The target is dihydropteroate synthase from an unclassified Methanothrix.

Target sequence: MGVGEGGSRALGGKGSFRTLAVRGLTSMEAIVIKQEMLARGGDAAIPMGALRCDPGEMEILILGTLTQIQGLIKNLMGQPFQLPAVARAIGEALERLEDPKRYW

Starting nanobody (VHH), numbered sequentially: QVQLQESGGGLVQAGGSLRLSCKASGILSPGDVMTWYRQAPGKERELVALIGYDDDHGTVDSVKGRFTISRDNVQNTVYLEMNNLKPEDTAVYYCNALDIGFSASYWGQGTQVTVSS

Modelled complex:
């Protein structure tokens, strides 16, 4: 299960918009992430196969502010499957944007 | 615009059964994903089961074989049949509808399930 730093950063100071690609997800994992991002005012782009619970791995695109994604991370730590590992990988990807002078 | 109302929760002994219902007061399309989540005190909300397009469905491993999700599109209702209940199943159970066409998610207010040992 892997998370890549994907897309561009959306800039706007605190709570800057982020686009993160997440690979290696099952359909159920992709749906959970989308539902939890929507609950926080963000979104996730998921492939149509997730809606059919298709087998195999899929890639999704998480769309949200830093605050929204940090809330997602906390939520995923309590979820089943490999979602805690996904949460840790997302957190590590955010830390790789680790020039703190770019976060104010 | 969908409003969801859960019902069927209550107090039950370990080994017992309950059937939860989630009634939608708006229009659900066959393509919408319906999900049951649960939240125990002090824990994050966790997935339990989902049902999607053409009634394809799944459950998390911890409840596999004990819980069954189903949908009645005529009654606009999703069910969670819970058998062989265990104390660790104690939680507030929430229904969610994901309307993929509008990228919108709707939550119910929850129903309490308490399983006594």
């Amino acid at each position: 299960m892997g998370v890549g730093e994907g897309g561009s950063r959306a800039l706007g100071g605190k709570g800057s918009f982020r686009t993160l690609a997440v690979r290696g997800l099952t359909s159920m994992e992709a749906i959970v992430i989308k539902q939890e991002m929507l609950a926080r005012g963000g979104d996730a782009a998921i492939p149509m196969g997730a809606l059919r619970c298709d087998p195999g791995e899929m890639e999704i695109l998480i769309l949200g502010t830093l605050t929204q994604i940090q809330g997602l991370i906390k939520n995923l730590m309590g979820q089943p499957f490999q979602l805690p590992a996904v949460a840790r990988a997302i957190g590590e990807a955010l830390e790789r944007l680790e020039d703190p002078k770019r976060y104010w | 615009q969908v409003q969801l109302q859960e019902s069927g929760g209550g107090l039950v002994q370990a080994g017992g059964s309950l059937r939860l219902s989630c009634k939608a007061s708006g229009i659900l399309s066959p393509g919408d994903v319906m999900t049951w989540y649960r939240q125990a005190p002090g824990k994050e909300r966790e997935l339990v089961a989902l049902i999607g397009y053409d009634d394809d469905h799944g459950t998390v491993d911890s409840v596999k074989g004990r819980f069954t999700i189903s949908r009645d599109n005529v009654q606009n209702t999703v069910y969670l049949e819970m058998n062989n209940l265990k104390p660790e199943d104690t939680a507030v159970y929430y229904c969610n509808a994901l309307d993929i066409g509008f990228s919108a998610s709707y939550w119910g207010q929850g129903t309490q399930v308490t399983v006594s040992s």

Every structure and every effect on binding here is a computational judgment of a predicted interface, not a measurement.

The first candidate carries L98G in CDR3. Set against the starting design, which serves as the template, it is predicted to be a weaker binder. L98 rests against the target's helical residues K34 and Q35. Glycine leaves no side chain to cover them, which may be why the variant finds no reliable binding position.

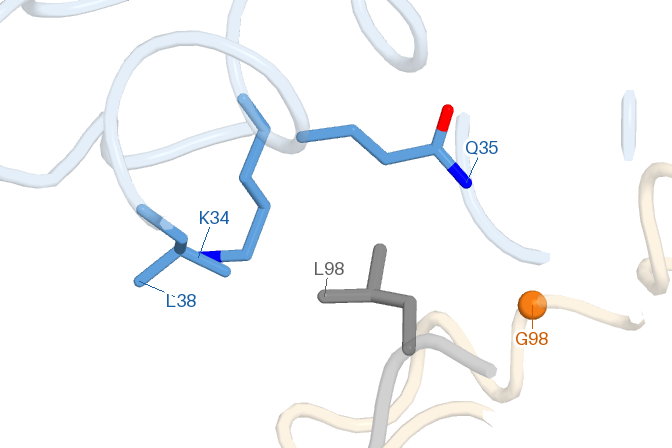
L98G beside target K34, Q35 and L38, with the old side chain in gray, the new residue in orange and target residues in blue. Only one of the repeated predictions is pictured each time, with dashes for its possible hydrogen bonds; some don't hold up in repeat predictions, and the text doesn't count them.

Here's the takeaway for S105A in CDR3: predicted binding holds steady. Serine and alanine both lie against target L38, so the hydroxyl appears to add little. The template keeps S105.

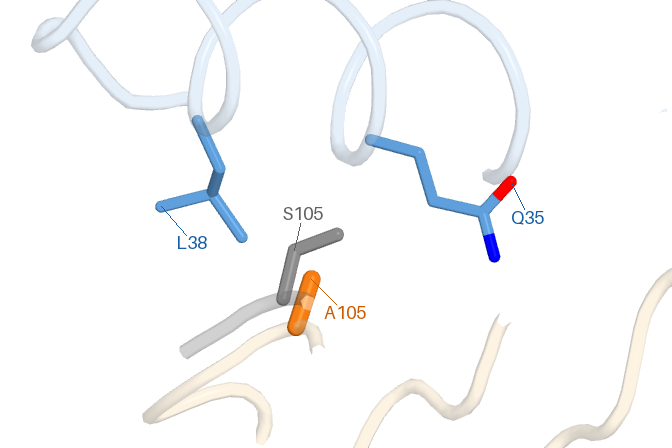
S105A beside target Q35 and L38.

Binding-wise, the L98A candidate is predicted to be essentially unchanged. The nanobody docks differently, however, with A98 meeting target I31 where leucine meets K34 and Q35. The new arrangement may compensate for the shorter side chain, so the tie does not show that alanine does leucine's job. L98 stays.

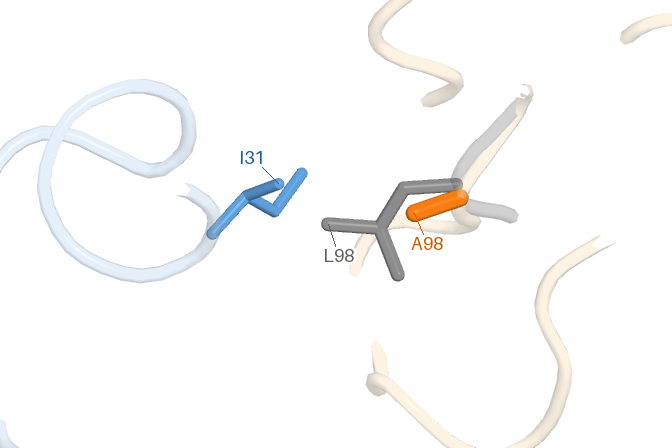
L98A beside target I31, with the old binder laid onto the new pose.

Flagging H57T in CDR2 with A104V and S105N in CDR3: probably tighter than the template, by prediction. Neither residue at binder position 57 has a lasting target contact, and position 104 only grazes target L38 before and after. N105 keeps serine's contact with target L38, adds one with Q35 and hydrogen bonds to the Q35 backbone. The longer amide is a plausible source of the gain, though this candidate does not separate the substitutions. All three enter the template.

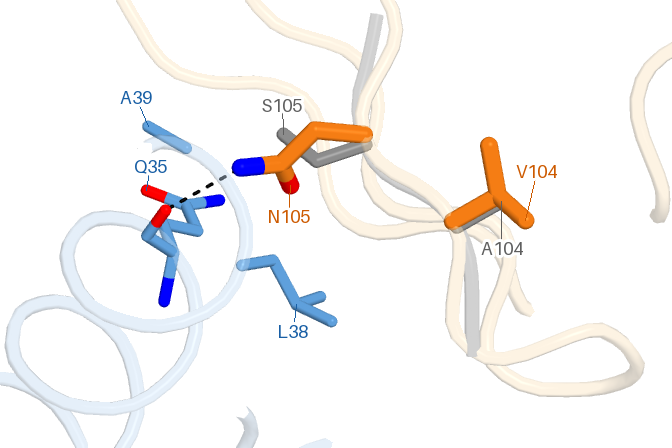
S105N and A104V beside target Q35, L38 and A39.

If L98D is tested, it is expected to come out behind the template. Leucine leans on target K34, whereas the aspartate variant has no dependable pose. An acid might seem a natural partner for lysine, but this site probably presents the lysine's hydrocarbon stem, where a carboxylate would shed water for little return. The substitution is dropped.

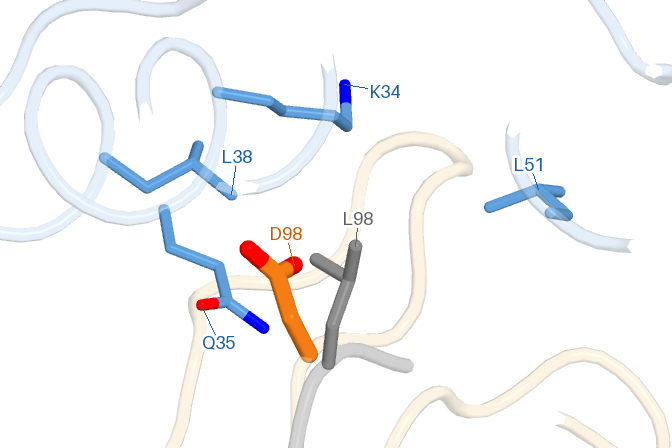
L98D beside target K34, Q35, L38 and L51, with the variant laid onto the earlier design's pose.

The V33W candidate, altered in CDR1, is modelled as an equivalent binder to the template. Valine touches target I31 and L51, while tryptophan keeps I31 and trades L51 for S27. Elsewhere, binder Y53 gains a hydrogen bond to target R52, binder L98 reaches target I31, and binder R45 no longer sits near the like charge of target R40. The large ring seems to fit without net benefit, and V33 stays.

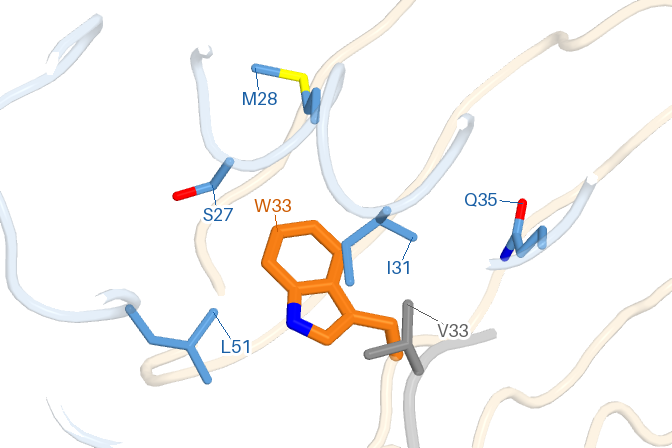
V33W beside target S27, M28, I31, Q35 and L51.

The takeaway for G58R in CDR2 is that computed binding holds steady. Glycine only brushes target M28, whereas arginine lies along M28 and C53 and hydrogen bonds to the target backbone at C53. The cost of ordering a long, flexible side chain may cancel these additions. The template keeps G58.

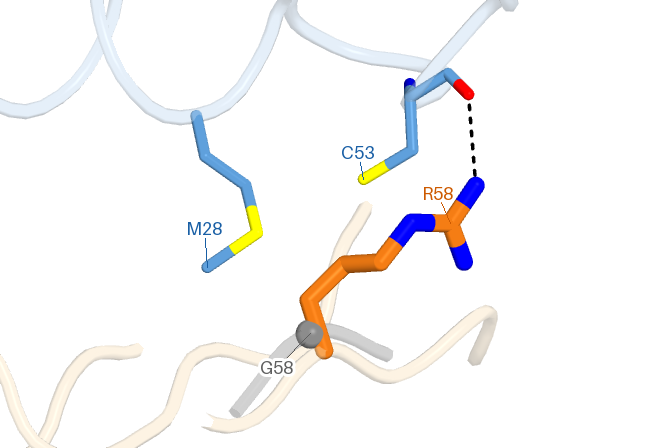
G58R beside target M28 and C53.

In predicted binding, the V33E candidate is severely impaired. Valine's contacts with target I31 and L51 give way to a complex that cannot be placed with confidence. Since the much larger tryptophan is tolerated, the likely problem is a charge against these nonpolar residues rather than size. Valine is retained.

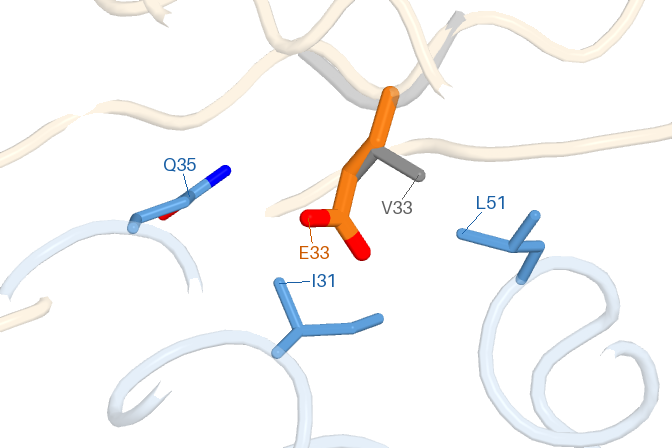
V33E beside target I31, Q35 and L51, with the variant laid onto the earlier design's pose.

Flagging N105A: probably indistinguishable from the template in modelled binding. Alanine still meets target L38 but loses asparagine's contact with target Q35 and the hydrogen bond to its backbone. That bond therefore looks dispensable here, which cautions against crediting N105 alone for the earlier gain. The template keeps N105.

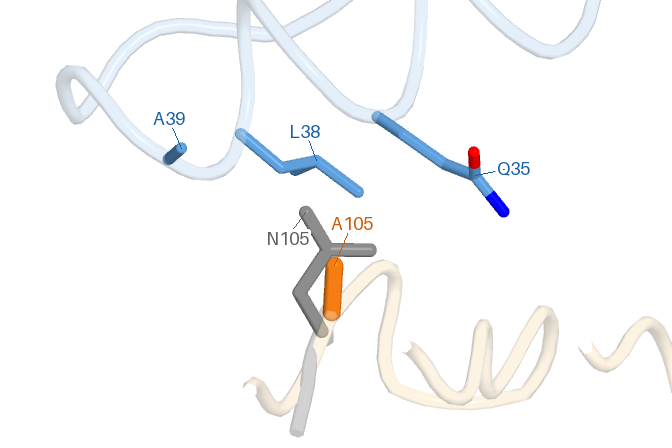
N105A beside target Q35, L38 and A39.

If G52R in CDR2 is tested, the prediction puts it ahead of the template. Glycine scarcely reaches target L51 and C53, while arginine spans the gap to hydrogen bond with the L51 backbone. In the framework, binder E44 also gains a salt bridge to target R40. A long hydrogen bond donor may anchor CDR2 and help the wider interface settle. G52R is carried forward.

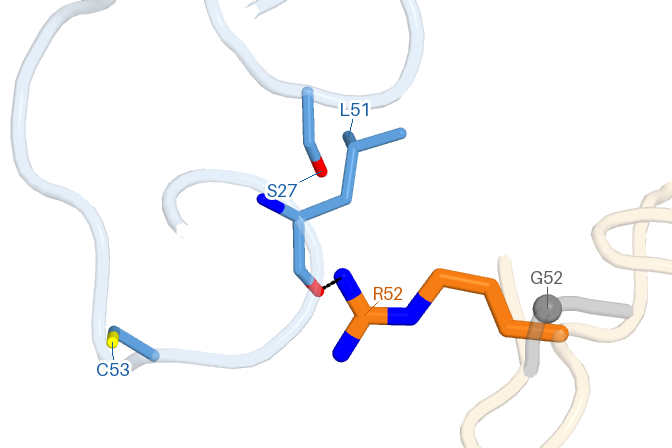
G52R beside target S27, L51 and C53.

The G58L candidate, set against this new template, is a weaker binder by prediction. Where glycine skims target M28, leucine engages M28, P80 and F81, and the nanobody shifts. Binder Y37 gains a hydrogen bond to target E36, and binder R52 meets target M28. However, the salt bridges from binder E44 to target R40 and from binder R45 to target E36 both break. The added nonpolar contact seems to come at the expense of a better overall seating. G58 stays.

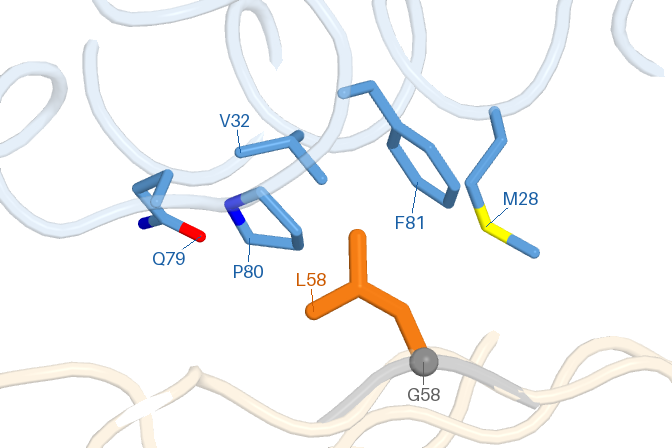
G58L beside target M28, V32, Q79, P80 and F81, with the old binder laid onto the new pose.

Here's the takeaway for L50F in CDR2 with L98T and I100H in CDR3: predicted binding deteriorates sharply. F50 keeps target M28 but loses I31. T98 hydrogen bonds to target Q35 in place of leucine's packing against K34 and Q35. H100 gives up isoleucine's contacts with target M48 and L51 and only grazes target R52. Thinner hydrophobic coverage is a plausible cause, though no single substitution can be blamed. None is kept.

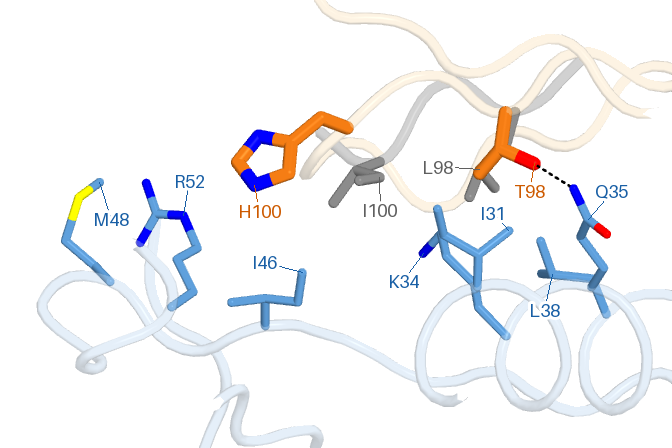
L98T and I100H beside target I31, K34, Q35, L38, I46, M48 and R52.

Binding-wise, the T35R candidate in CDR1 is computed to be greatly impaired. Binder T35 hydrogen bonds to target Q35, and with arginine no trustworthy pose emerges. Threonine probably fits a tight space against the helix that cannot take a long, charged side chain. The template keeps T35.

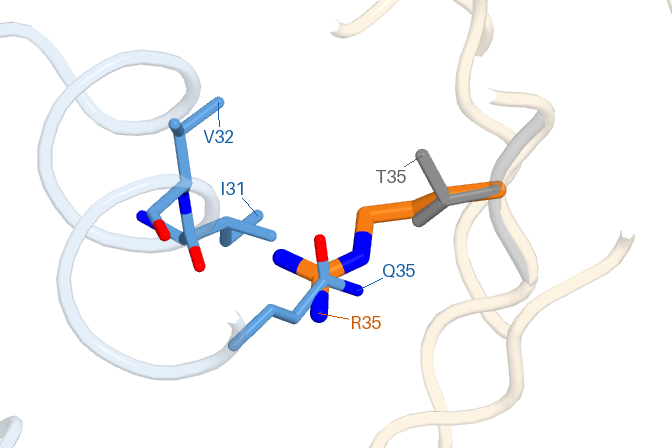
T35R beside target I31, V32 and Q35, with the variant laid onto the earlier design's pose.

Flagging N96Y, G101V and S103E, all in CDR3: probably looser than the template, as modelled. Y96 still touches target Q35 but lacks asparagine's hydrogen bond, and binder position 101 has no persistent contact either way. S103 hydrogen bonds to target K34 and D43, whereas E103 forms a salt bridge with K34 while sitting near the negative D43. The pose shifts, with binder Y37 gaining a hydrogen bond to target E36 and binder E44 losing its salt bridge to target K74. Bulk at 96 or repulsion at 103 could each contribute, and the set is dropped.

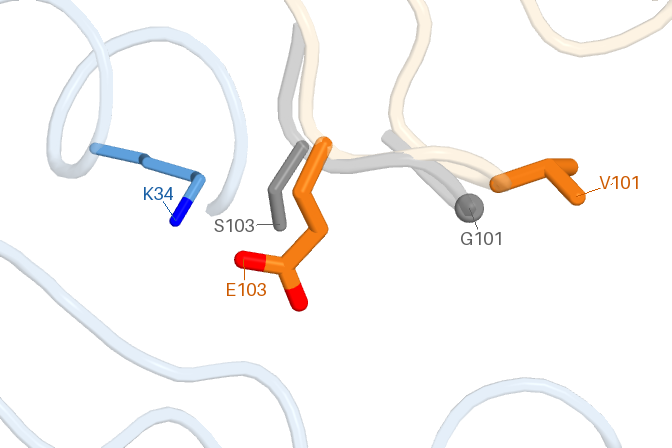
S103E and G101V beside target K34, with the old binder laid onto the new pose.

If G58Y is tested, it is predicted to fall behind the template. Tyrosine replaces glycine's faint touch on target M28 with contacts to M28, V32, P80, F81 and L83, plus a hydrogen bond to target Q79. The nanobody shifts, losing the hydrogen bond from its T35 to target Q35 and the salt bridges from its E44 and R45 to target R40 and E36. As with leucine, filling this patch appears to disturb more valuable contacts elsewhere. Glycine remains.

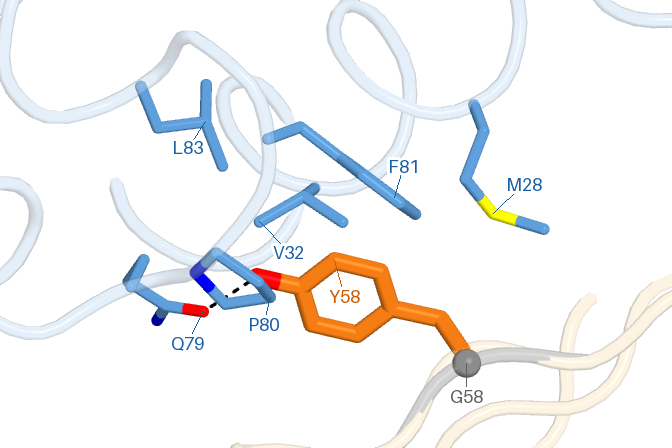
G58Y beside target M28, V32, Q79, P80, F81 and L83, with the old binder laid onto the new pose.

The candidate combining L98V, I100L and N105A is predicted to be a far weaker binder than the template. V98 holds target K34 but loses Q35, and position 100 moves from target M48 and L51 to K34 and I46. A105 loses target Q35 and only just reaches L38. Binder E44 also loses its salt bridges to target R40 and K74. N105A alone is neutral on an earlier template, so suspicion falls on the other two or on the combination, suggesting that shape matters as well as hydrophobicity. None is adopted.

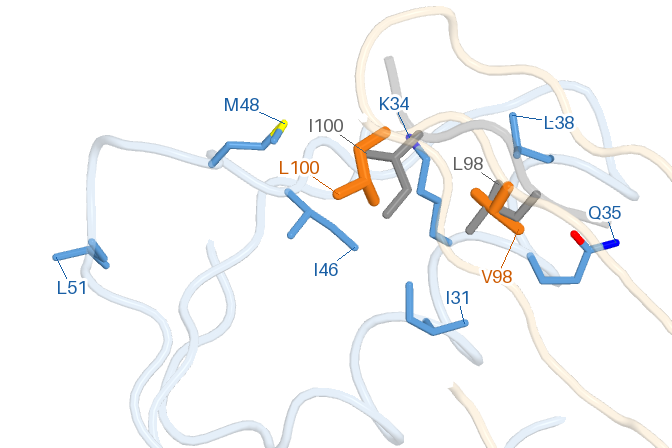
L98V and I100L beside target I31, K34, Q35, L38, I46, M48 and L51.

For N96V in CDR3, the takeaway is that predicted binding improves. Asparagine lies against target Q35 and hydrogen bonds to it, while valine hardly touches it. Elsewhere, binder R45 gains packing against target E36. The local contacts do not explain the gain, though binder T35 and Y37 also hydrogen bond to Q35 and may make another polar partner unnecessary. N96V joins the template.

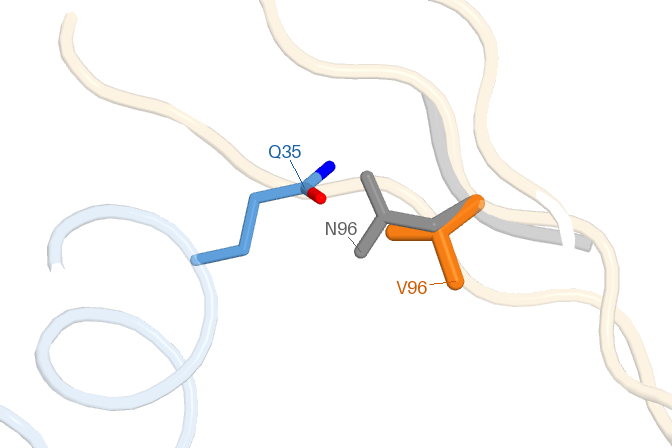
N96V beside target Q35.

In modelled binding, the candidate with L50F, G58L and I100L is heavily impaired. F50 retains target M28 and I31, L58 firms up glycine's slight contact with M28, and L100 meets target K34 and L51 just as I100 does in this template. These contacts offer little explanation. Losses farther away may matter more: binder Y37 and R45 no longer press against target Q35 and E36, and binder E44 loses its salt bridge to target R40. The template stands.

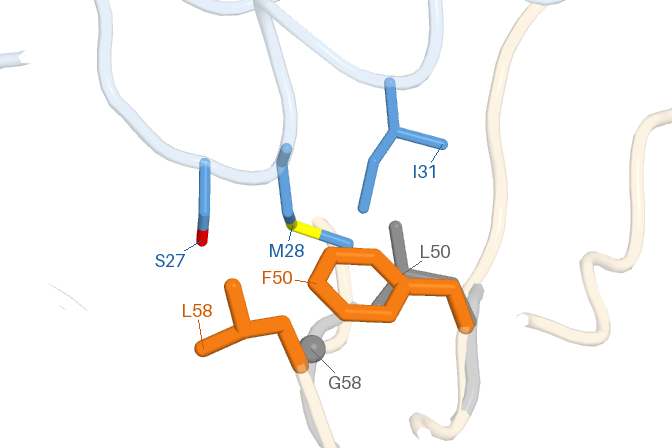
L50F and G58L beside target S27, M28 and I31.

Flagging L50F on its own: probably looser than the template, according to the prediction. Leucine touches both target M28 and I31, while phenylalanine keeps only M28. A new hydrogen bond from binder Y53 to target R52 does not appear to compensate. The rigid ring may fit this helical surface less well, which could also contribute to the losses in both combinations containing it. L50 stays.

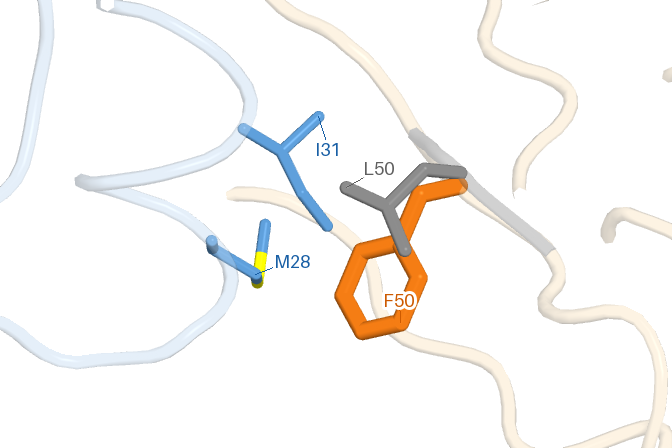
L50F beside target M28 and I31.

The best design overall is the template carrying G52R, H57T, N96V, A104V and S105N. It is predicted to bind far better than the starting nanobody, and its interface is modelled with moderate confidence.

Final sequence: QVQLQESGGGLVQAGGSLRLSCKASGILSPGDVMTWYRQAPGKERELVALIRYDDDTGTVDSVKGRFTISRDNVQNTVYLEMNNLKPEDTAVYYCVALDIGFSVNYWGQGTQVTVSS

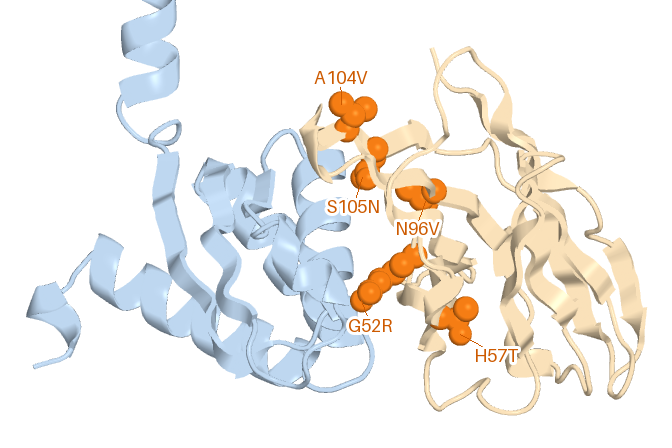
The whole final complex, with the target in pale blue, the binder in pale orange and side chains that differ from the start as orange spheres.

The predictions favor a binder that meets target Q35 with hydrogen bonds and covers the surrounding helical surface with well-fitted nonpolar side chains. Binder T35 and Y37 supply the hydrogen bonds. The cover comes from binder V33 on target I31, L50 on target M28 and I31, L98 on target K34 and Q35, and I100 on target K34 and L51. Position 33 also accepts tryptophan. In the binder framework, L47 and V60 rest on the target's P80 and F81, while E44 pairs with target R40 and K74, and R45 with target E36. These framework residues are never substituted, but several candidates with weaker predicted binding lose some of those salt bridges.

The individually supported gains are arginine at binder position 52, reaching the backbone of target L51, and a compact valine at 96. Binder position 103 keeps a small polar residue between target K34 and D43, and 105 tolerates serine, alanine or asparagine beside target L38.

On the binder, the predictions disfavor acidic residues at 33 and 98, glycine at 98, arginine at 35, phenylalanine at 50, and the combinations that replace L98 and I100 together. They also disfavor leucine or tyrosine at 58, where extra local contact comes with a shifted nanobody and broken salt bridges.